# A minibinder on an epimerase/dehydratase surface

The surface covered by this 63-residue minibinder is a largely nonpolar helical stretch and its neighbouring loops, bordered by polar and charged groups. It belongs to an NAD-dependent epimerase/dehydratase domain-containing protein from Lactobacillaceae. All structures and outcomes described here are computed predictions rather than experimental measurements.

Target sequence: MTSKIILIGGNGYIGRSLTSAWAAIDPSAQFYVLSRSGHNQLEMPQIMNSAIDINDREAVSAEIPDQIDYIVDLVGRPEKDAATSIEVNDKPALLMKFLAETHHAKAMGFIGGRLGAKAFVNTKRTLIGQLQASSVPLAVVEPTLVYGADRQDSMTKMVPLLKIFGAVFPNMKPVKVETVVDELLTKLLQY

Starting binder: SLKEELKKLLKKYEPKVTNPEMRKGFRELHRLVDNFDDSPEDENAMEVLKSMLEYYFEEIKKQ

Folding the sequences together gives this model.
Amino acid sequence: MTSKIILIGGNGYIGRSLTSAWAAIDPSAQFYVLSRSGHNQLEMPQIMNSAIDINDREAVSAEIPDQIDYIVDLVGRPEKDAATSIEVNDKPALLMKFLAETHHAKAMGFIGGRLGAKAFVNTKRTLIGQLQASSVPLAVVEPTLVYGADRQDSMTKMVPLLKIFGAVFPNMKPVKVETVVDELLTKLLQY
Amino acid sequence: SLKEELKKLLKKYEPKVTNPEMRKGFRELHRLVDNFDDSPEDENAMEVLKSMLEYYFEEIKKQ
């Protein structure tokens, strides 16, 4: 029995780590990675990349199996423009919910967040509530600052500082990407 | 600007910090904030930092 896993935006920073961790524990798993570009730095025979407009549900359904086991939404970023935020945050999450329900997934996966622009944090919180209303179980993780692997940005510069704050307030500690994906995977696979 | 907002937050709450490690952290925050620019990457980092400071200040109020 081969697990069929849909990763919306699975070609990104967290998605590559999640794919690698998952393939290591289930070498027969098939990953259907949906993204606008179809480009993925991670190259593995288990990965099927599709360049796709997630608003075209017929095209999306044509690129995935009729029955899926897990689906994870890994798309999203802070956006000041509300309409753009809906396009990049809300619509991928709601596409995940629709596909999970219509393709009878065992569980959905989602990454919230506890730090960042208030509008973005609130958007993620609202989406978690909408996803929890589904008949399909939701595995969610809500990390602080995620760091490690190939991340080389301004967030990486903040890690030493957040470790100092984390020594006083442990729930504000930065978290390695491997820890985030292992936690999400553990939650998903219990279903 | 978000940089100036951060500097004002630091000045407002730094005198209320009594934990020695947190005082050290605030000194490092000043250096970090001074080096940020207007790039989208640095703006996102400053939003994360602002969130963390707001959380810390709310925890101080509970004391």

The binder initially meets the target with its second and third helices. Each step modifies the best design so far and is compared with it.

## 1. Asparagine 44 to phenylalanine

Once asparagine 44 is changed to phenylalanine, the predicted interaction with the target is undermined. Asn44, in the binder's third helix, only grazes target Pro78 and Met155. The variant cannot be placed reliably on the target, so its contacts offer no explanation. The starting design stands.

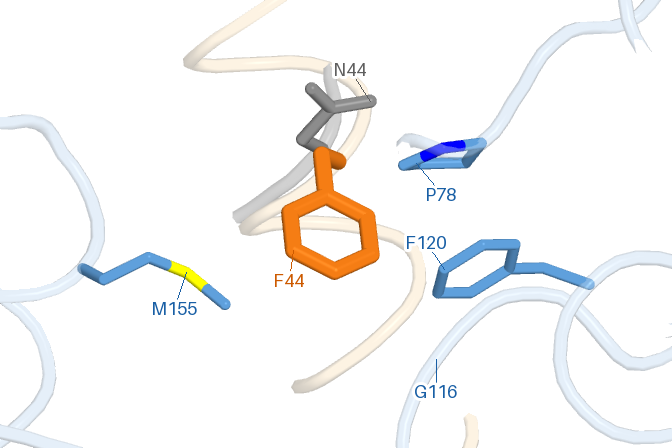
Asparagine 44 (gray) to phenylalanine (orange), with target Pro78, Gly116, Phe120 and Met155 (blue). In every panel, a dashed line is a polar contact in that particular model; the description keeps to bonds found in a majority of the models.

## 2. Glutamate 47 to threonine

The computed effect of glutamate 47 to threonine on binding is negative. Glu47, in the third helix, rests against target loop residues Gly116 and Ala117. Threonine is shorter and less suited to helices, which may matter, but the variant's binding geometry is uncertain. Glutamate stays.

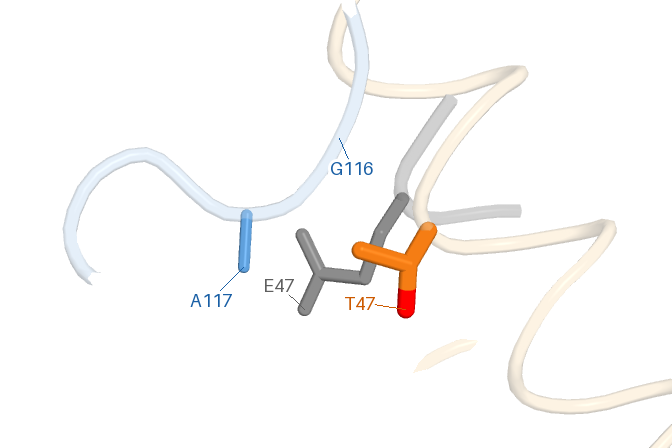
Glutamate 47 to threonine, beside target Gly116 and Ala117.

## 3. Glutamate 28 to leucine

Carrying glutamate 28 to leucine, the binder is predicted to outperform the best design so far. Glu28, in the second helix, has no lasting contact with the target, whereas leucine lies against target Pro160 and Leu161. Binder Met52 also gains target Leu161, and binder Tyr56 gains target Phe165. Covering more nonpolar surface probably explains the improvement, and leucine is kept.

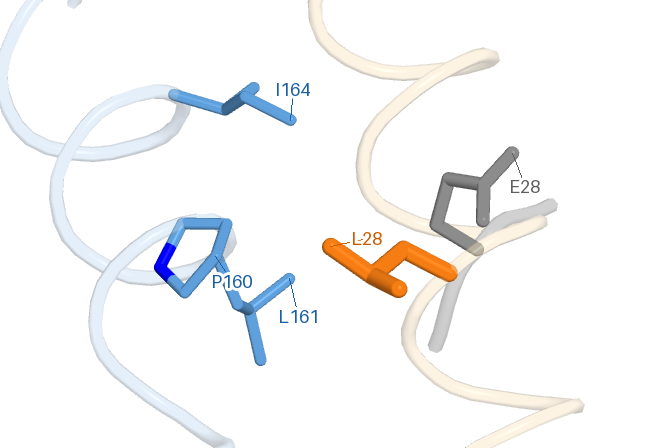
Glutamate 28 to leucine, with target Pro160, Leu161 and Ile164.

## 4. Phenylalanine 26 to tyrosine, leucine 49 to tryptophan

With phenylalanine 26 changed to tyrosine and leucine 49 to tryptophan, the modelled interaction suffers greatly. Beforehand, binder Phe26 brushes target Phe165, and binder Leu49 meets target Met158. No dependable arrangement emerges for the variant. A buried hydroxyl or a crowded indole could be responsible, and both substitutions are dropped.

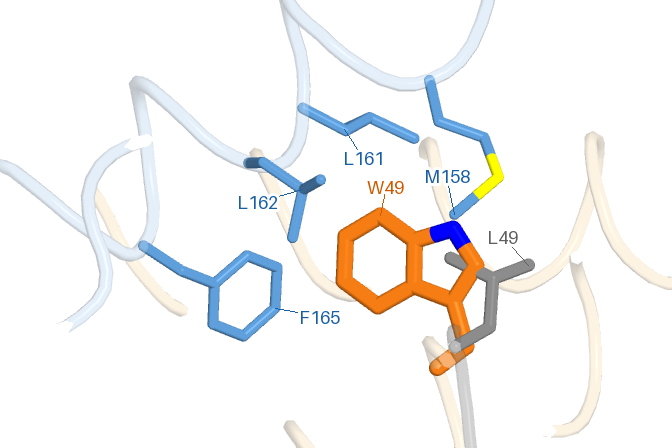
Leucine 49 to tryptophan, with target Met158, Leu161, Leu162 and Phe165.

## 5. Leucine 28 to methionine, glutamate 47 to valine

Introduced together, leucine 28 to methionine and glutamate 47 to valine are a large setback for predicted binding. Methionine keeps target Pro160 but trades Leu161 for Ile164, while valine still touches target Gly116 and Ala117. Binder Glu41 loses a hydrogen bond to target Ser154, and binder Tyr55 leaves target Phe169. These distant losses suggest a shifted fit, attributable to either substitution or both. Neither is kept.

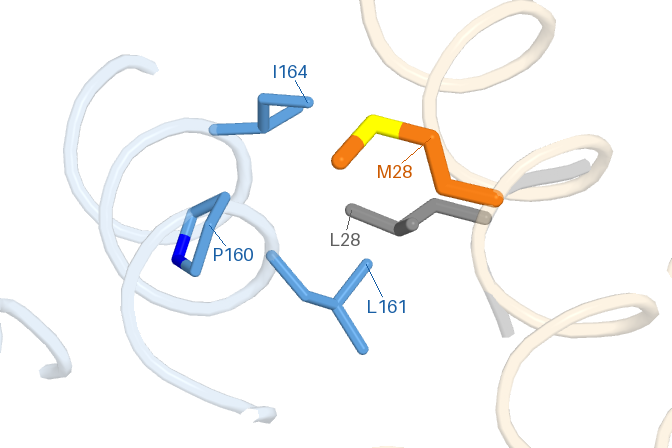
Leucine 28 to methionine, with target Pro160, Leu161 and Ile164.

## 6. Leucine 32 to glutamate

The expected affinity of the leucine 32 to glutamate variant is lower than that of the best design so far. Leu32, in the second helix, contacts target Lys157 and Leu161. Glutamate retains only Leu161 and forms no salt bridge with the lysine. Binder Leu28 also loses target Pro160, and binder Met52 loses target Leu161. The lysine's hydrocarbon stem may matter more here than its charge. Leucine stays.

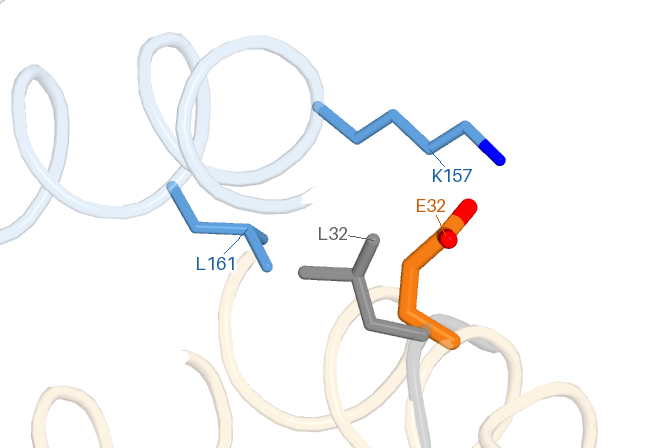
Leucine 32 to glutamate, beside target Lys157 and Leu161.

## 7. Leucine 32 to asparagine

Once leucine 32 is changed to asparagine, the predicted interaction is severely undermined. Leucine's contacts with target Lys157 and Leu161 give way to a complex too uncertain to interpret. Since both charged and neutral polar replacements fare worse, this position appears to favor a nonpolar side chain. Leucine again remains.

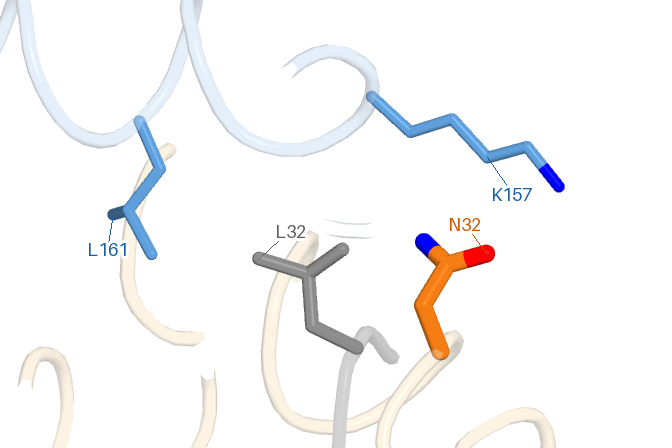
Leucine 32 to asparagine, beside target Lys157 and Leu161.

## 8. Proline 40 to aspartate, tyrosine 55 to methionine

The combined effect of proline 40 to aspartate and tyrosine 55 to methionine on computed binding is positive. Position 40, early in the third helix, makes no persistent target contact with either residue. Binder Tyr55 touches target Phe169 and Met172 and hydrogen-bonds to Asn171; methionine instead lies against target Leu115 and Met172.

Binder Tyr56 gains target Met172, binder Ile60 gains target Phe169, and binder Glu59 takes over the hydrogen bond to target Asn171. Binder Glu47 and Met52 lose target Gly116 and Met172, respectively. Flexible methionine may let the end of the helix settle, although this step does not isolate it. Both substitutions are carried forward.

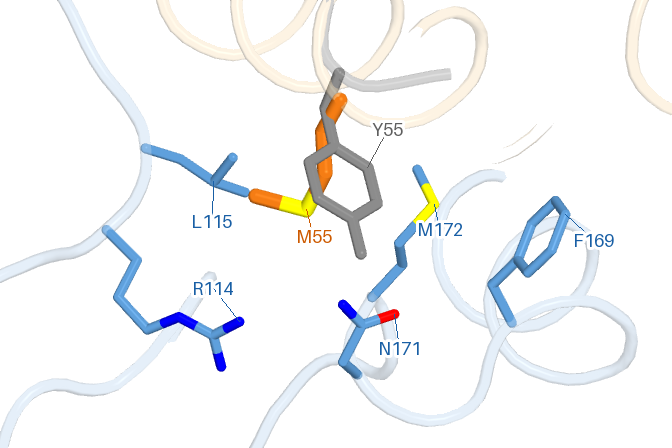
Tyrosine 55 to methionine, with target Leu115, Phe169, Asn171 and Met172.

## 9. Methionine 22 to isoleucine, asparagine 44 and valine 48 to phenylalanine

Carrying methionine 22 to isoleucine, asparagine 44 to phenylalanine and valine 48 to phenylalanine, the binder outperforms the best design so far in modelled binding. Ile22 preserves contacts with target Phe165 and Val168. Phe44 extends beyond target Pro78 to Glu79, Lys80 and Ala117. Phe48 keeps valine's target partners, Leu115, Met155 and Met158, and adds Gly116, Leu145 and Leu162, suggesting a better-filled hollow.

Binder Asp40 now forms a salt bridge with target Lys80, and binder Phe36 reaches target Met158, while binder Leu32, Ala45 and Leu53 lose some packing. The substitutions are kept together, their individual shares unresolved.

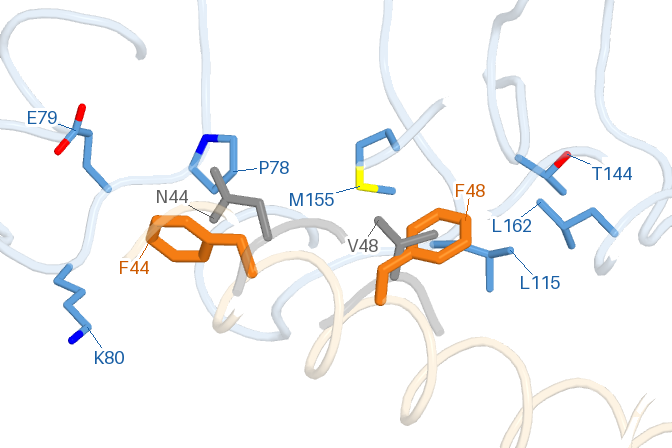
Valine 48 and asparagine 44 to phenylalanine, with target Pro78, Lys80, Leu115, Met155 and Leu162.

## 10. Aspartate 40 to proline, phenylalanine 44 to asparagine

With aspartate 40 returned to proline and phenylalanine 44 to asparagine, the predicted interaction is essentially unaffected. Position 40 loses its salt bridge to target Lys80, position 44 retains only target Pro78, and binder Asp42 loses its hydrogen bond to target Ser154. These contacts seem collectively dispensable, which points to Met55 and to Ile22 or Phe48 as likelier sources of the preceding gains. The best design so far retains Asp40 and Phe44.

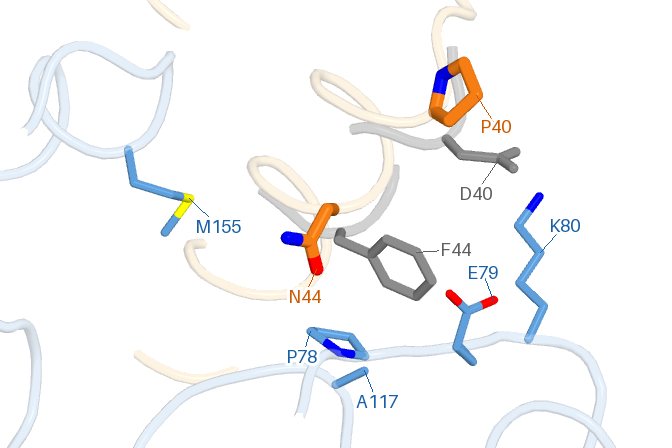
Phenylalanine 44 to asparagine and aspartate 40 to proline, with target Pro78, Glu79, Lys80 and Ala117.

## 11. Phenylalanine 48 to tryptophan, leucine 49 to valine, glutamate 59 to histidine

Introduced together, phenylalanine 48 to tryptophan, leucine 49 to valine and glutamate 59 to histidine are a major setback for computed binding. Tryptophan keeps phenylalanine's partners and adds target Thr144, and valine still meets target Met158. Histidine touches target Phe169 but lacks the hydrogen bond to Asn171. Binder Phe36 and Ser51 lose packing against target Met158 and Leu115, respectively. Crowding or the missing hydrogen bond may outweigh the added contact. None of these substitutions is kept.

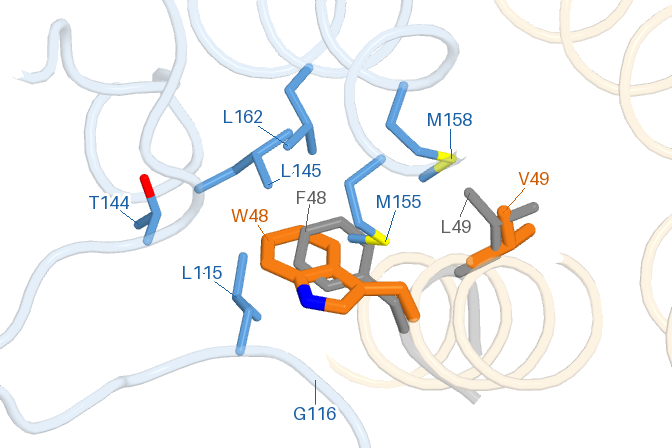
Phenylalanine 48 to tryptophan and leucine 49 to valine, with target Leu115, Thr144, Leu145 and Met158.

## 12. Phenylalanine 48 to leucine, glutamate 59 to phenylalanine

With phenylalanine 48 changed to leucine and glutamate 59 to phenylalanine, expected affinity is lower. Leucine retains target Leu145, Met155 and Met158 but misses Leu115, Gly116 and Leu162. Binder Phe59 touches target Phe169 but cannot hydrogen-bond to Asn171, and binder Tyr56 loses target Phe169 and Met172. An underfilled hollow and a lost polar anchor are both plausible causes. The pair is dropped.

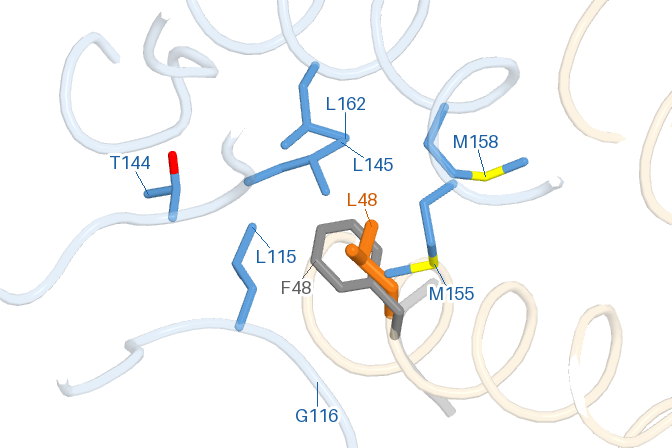
Phenylalanine 48 to leucine, with target Leu115, Leu145, Met155, Met158 and Leu162.

## 13. Leucine 28 to phenylalanine, glutamate 43 to aspartate

Once leucine 28 is changed to phenylalanine and glutamate 43 to aspartate, the predicted interaction is roughly preserved. The ring covers target Pro160 and Leu161 as leucine does, and the shorter acid maintains the salt bridge with target Lys80, although binder Asp42 loses its hydrogen bond to target Ser154. Conserved chemistry probably accounts for the tolerance. The best design so far is unchanged.

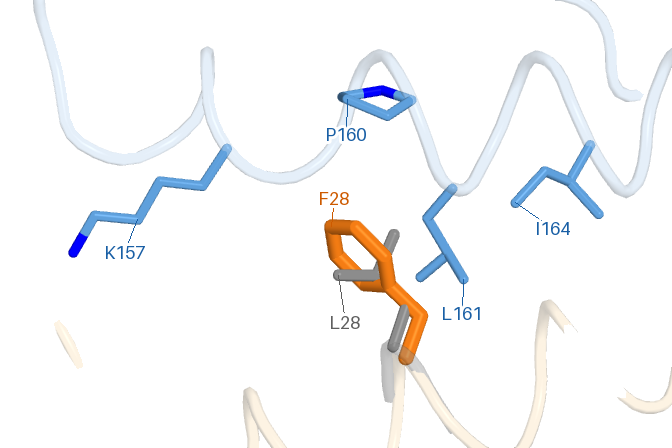
Leucine 28 to phenylalanine, with target Lys157, Pro160, Leu161 and Ile164.

## 14. Alanine 45 to aspartate

The effect of alanine 45 to aspartate on modelled binding is positive. Ala45, in the third helix, scarcely reaches target Ser154, Met155 and Met158. Aspartate hydrogen-bonds to Ser154, forms a salt bridge with target Lys157 and rests against Met158. Binder Glu41 and Asp42 give up hydrogen bonds to target Ser154, the former to its backbone, while binder Ile22 and Met55 gain target Phe169 and Thr144, respectively. A short acid seems well matched to this polar rim, and it is kept.

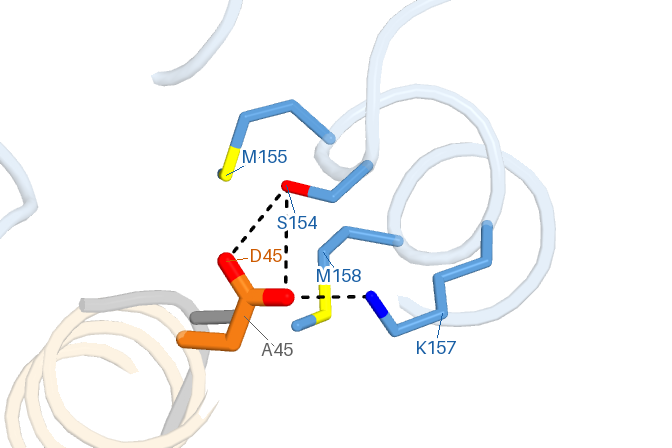
Alanine 45 to aspartate, with target Ser154, Met155, Lys157 and Met158.

## 15. Leucine 28 to glutamate, methionine 52 to phenylalanine

Carrying leucine 28 to glutamate and methionine 52 to phenylalanine, the binder falls far short of the best design so far in predicted binding. Glutamate abandons target Pro160 and only skims Leu161 and Ile164. Phenylalanine retains methionine's target partners, Leu161, Leu162, Phe165 and Met172, and adds Leu115. Reversing step 3 probably contributes, but the ring's own effect is unknown. Neither substitution is kept.

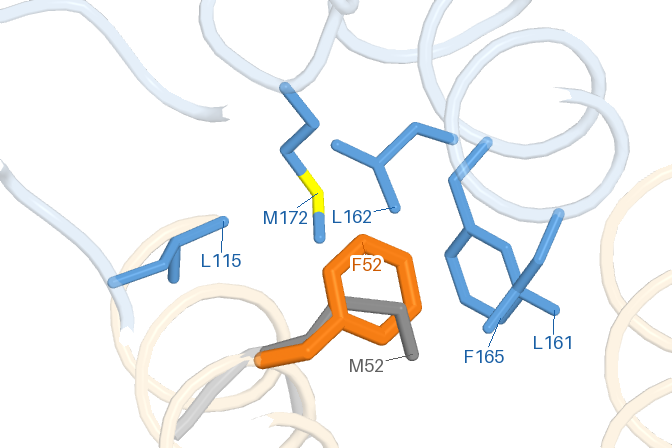
Methionine 52 to phenylalanine, with target Leu115, Leu161, Leu162, Phe165 and Met172.

## What this target wants

The best design overall comes from step 14 and is predicted to bind far better than the start. Its substituted residues are Ile22, Leu28, Asp40, Phe44, Asp45, Phe48 and Met55.

Final binder: SLKEELKKLLKKYEPKVTNPEIRKGFRLLHRLVDNFDDSDEDEFDMEFLKSMLEMYFEEIKKQ

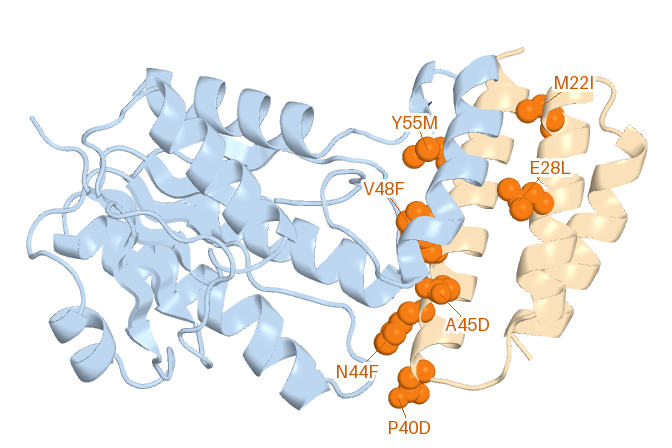
The final complex, with the target pale blue, the binder pale orange and side chains that differ from the start as orange spheres.

The predictions favor a continuous nonpolar face. Binder Phe48 occupies the hollow lined by target Leu115, Leu145, Met155 and Met158, while binder Ile22, Met52, Met55 and Tyr56 cover the patch around target Phe165, Phe169 and Met172. On the second helix, leucine or phenylalanine suits position 28, and leucine suits position 32.

At the rim, they favor aspartate at binder position 45, facing target Ser154 and Lys157, and glutamate at 47 and possibly 59. Positions 40 and 44 appear less important, and either acid seems acceptable at 43.

The predictions argue against polar residues at 32, glutamate at 28 and beta-branched residues at 47. Tryptophan at 48 or 49 and leucine at 48 also warrant caution, although each appears only alongside other substitutions.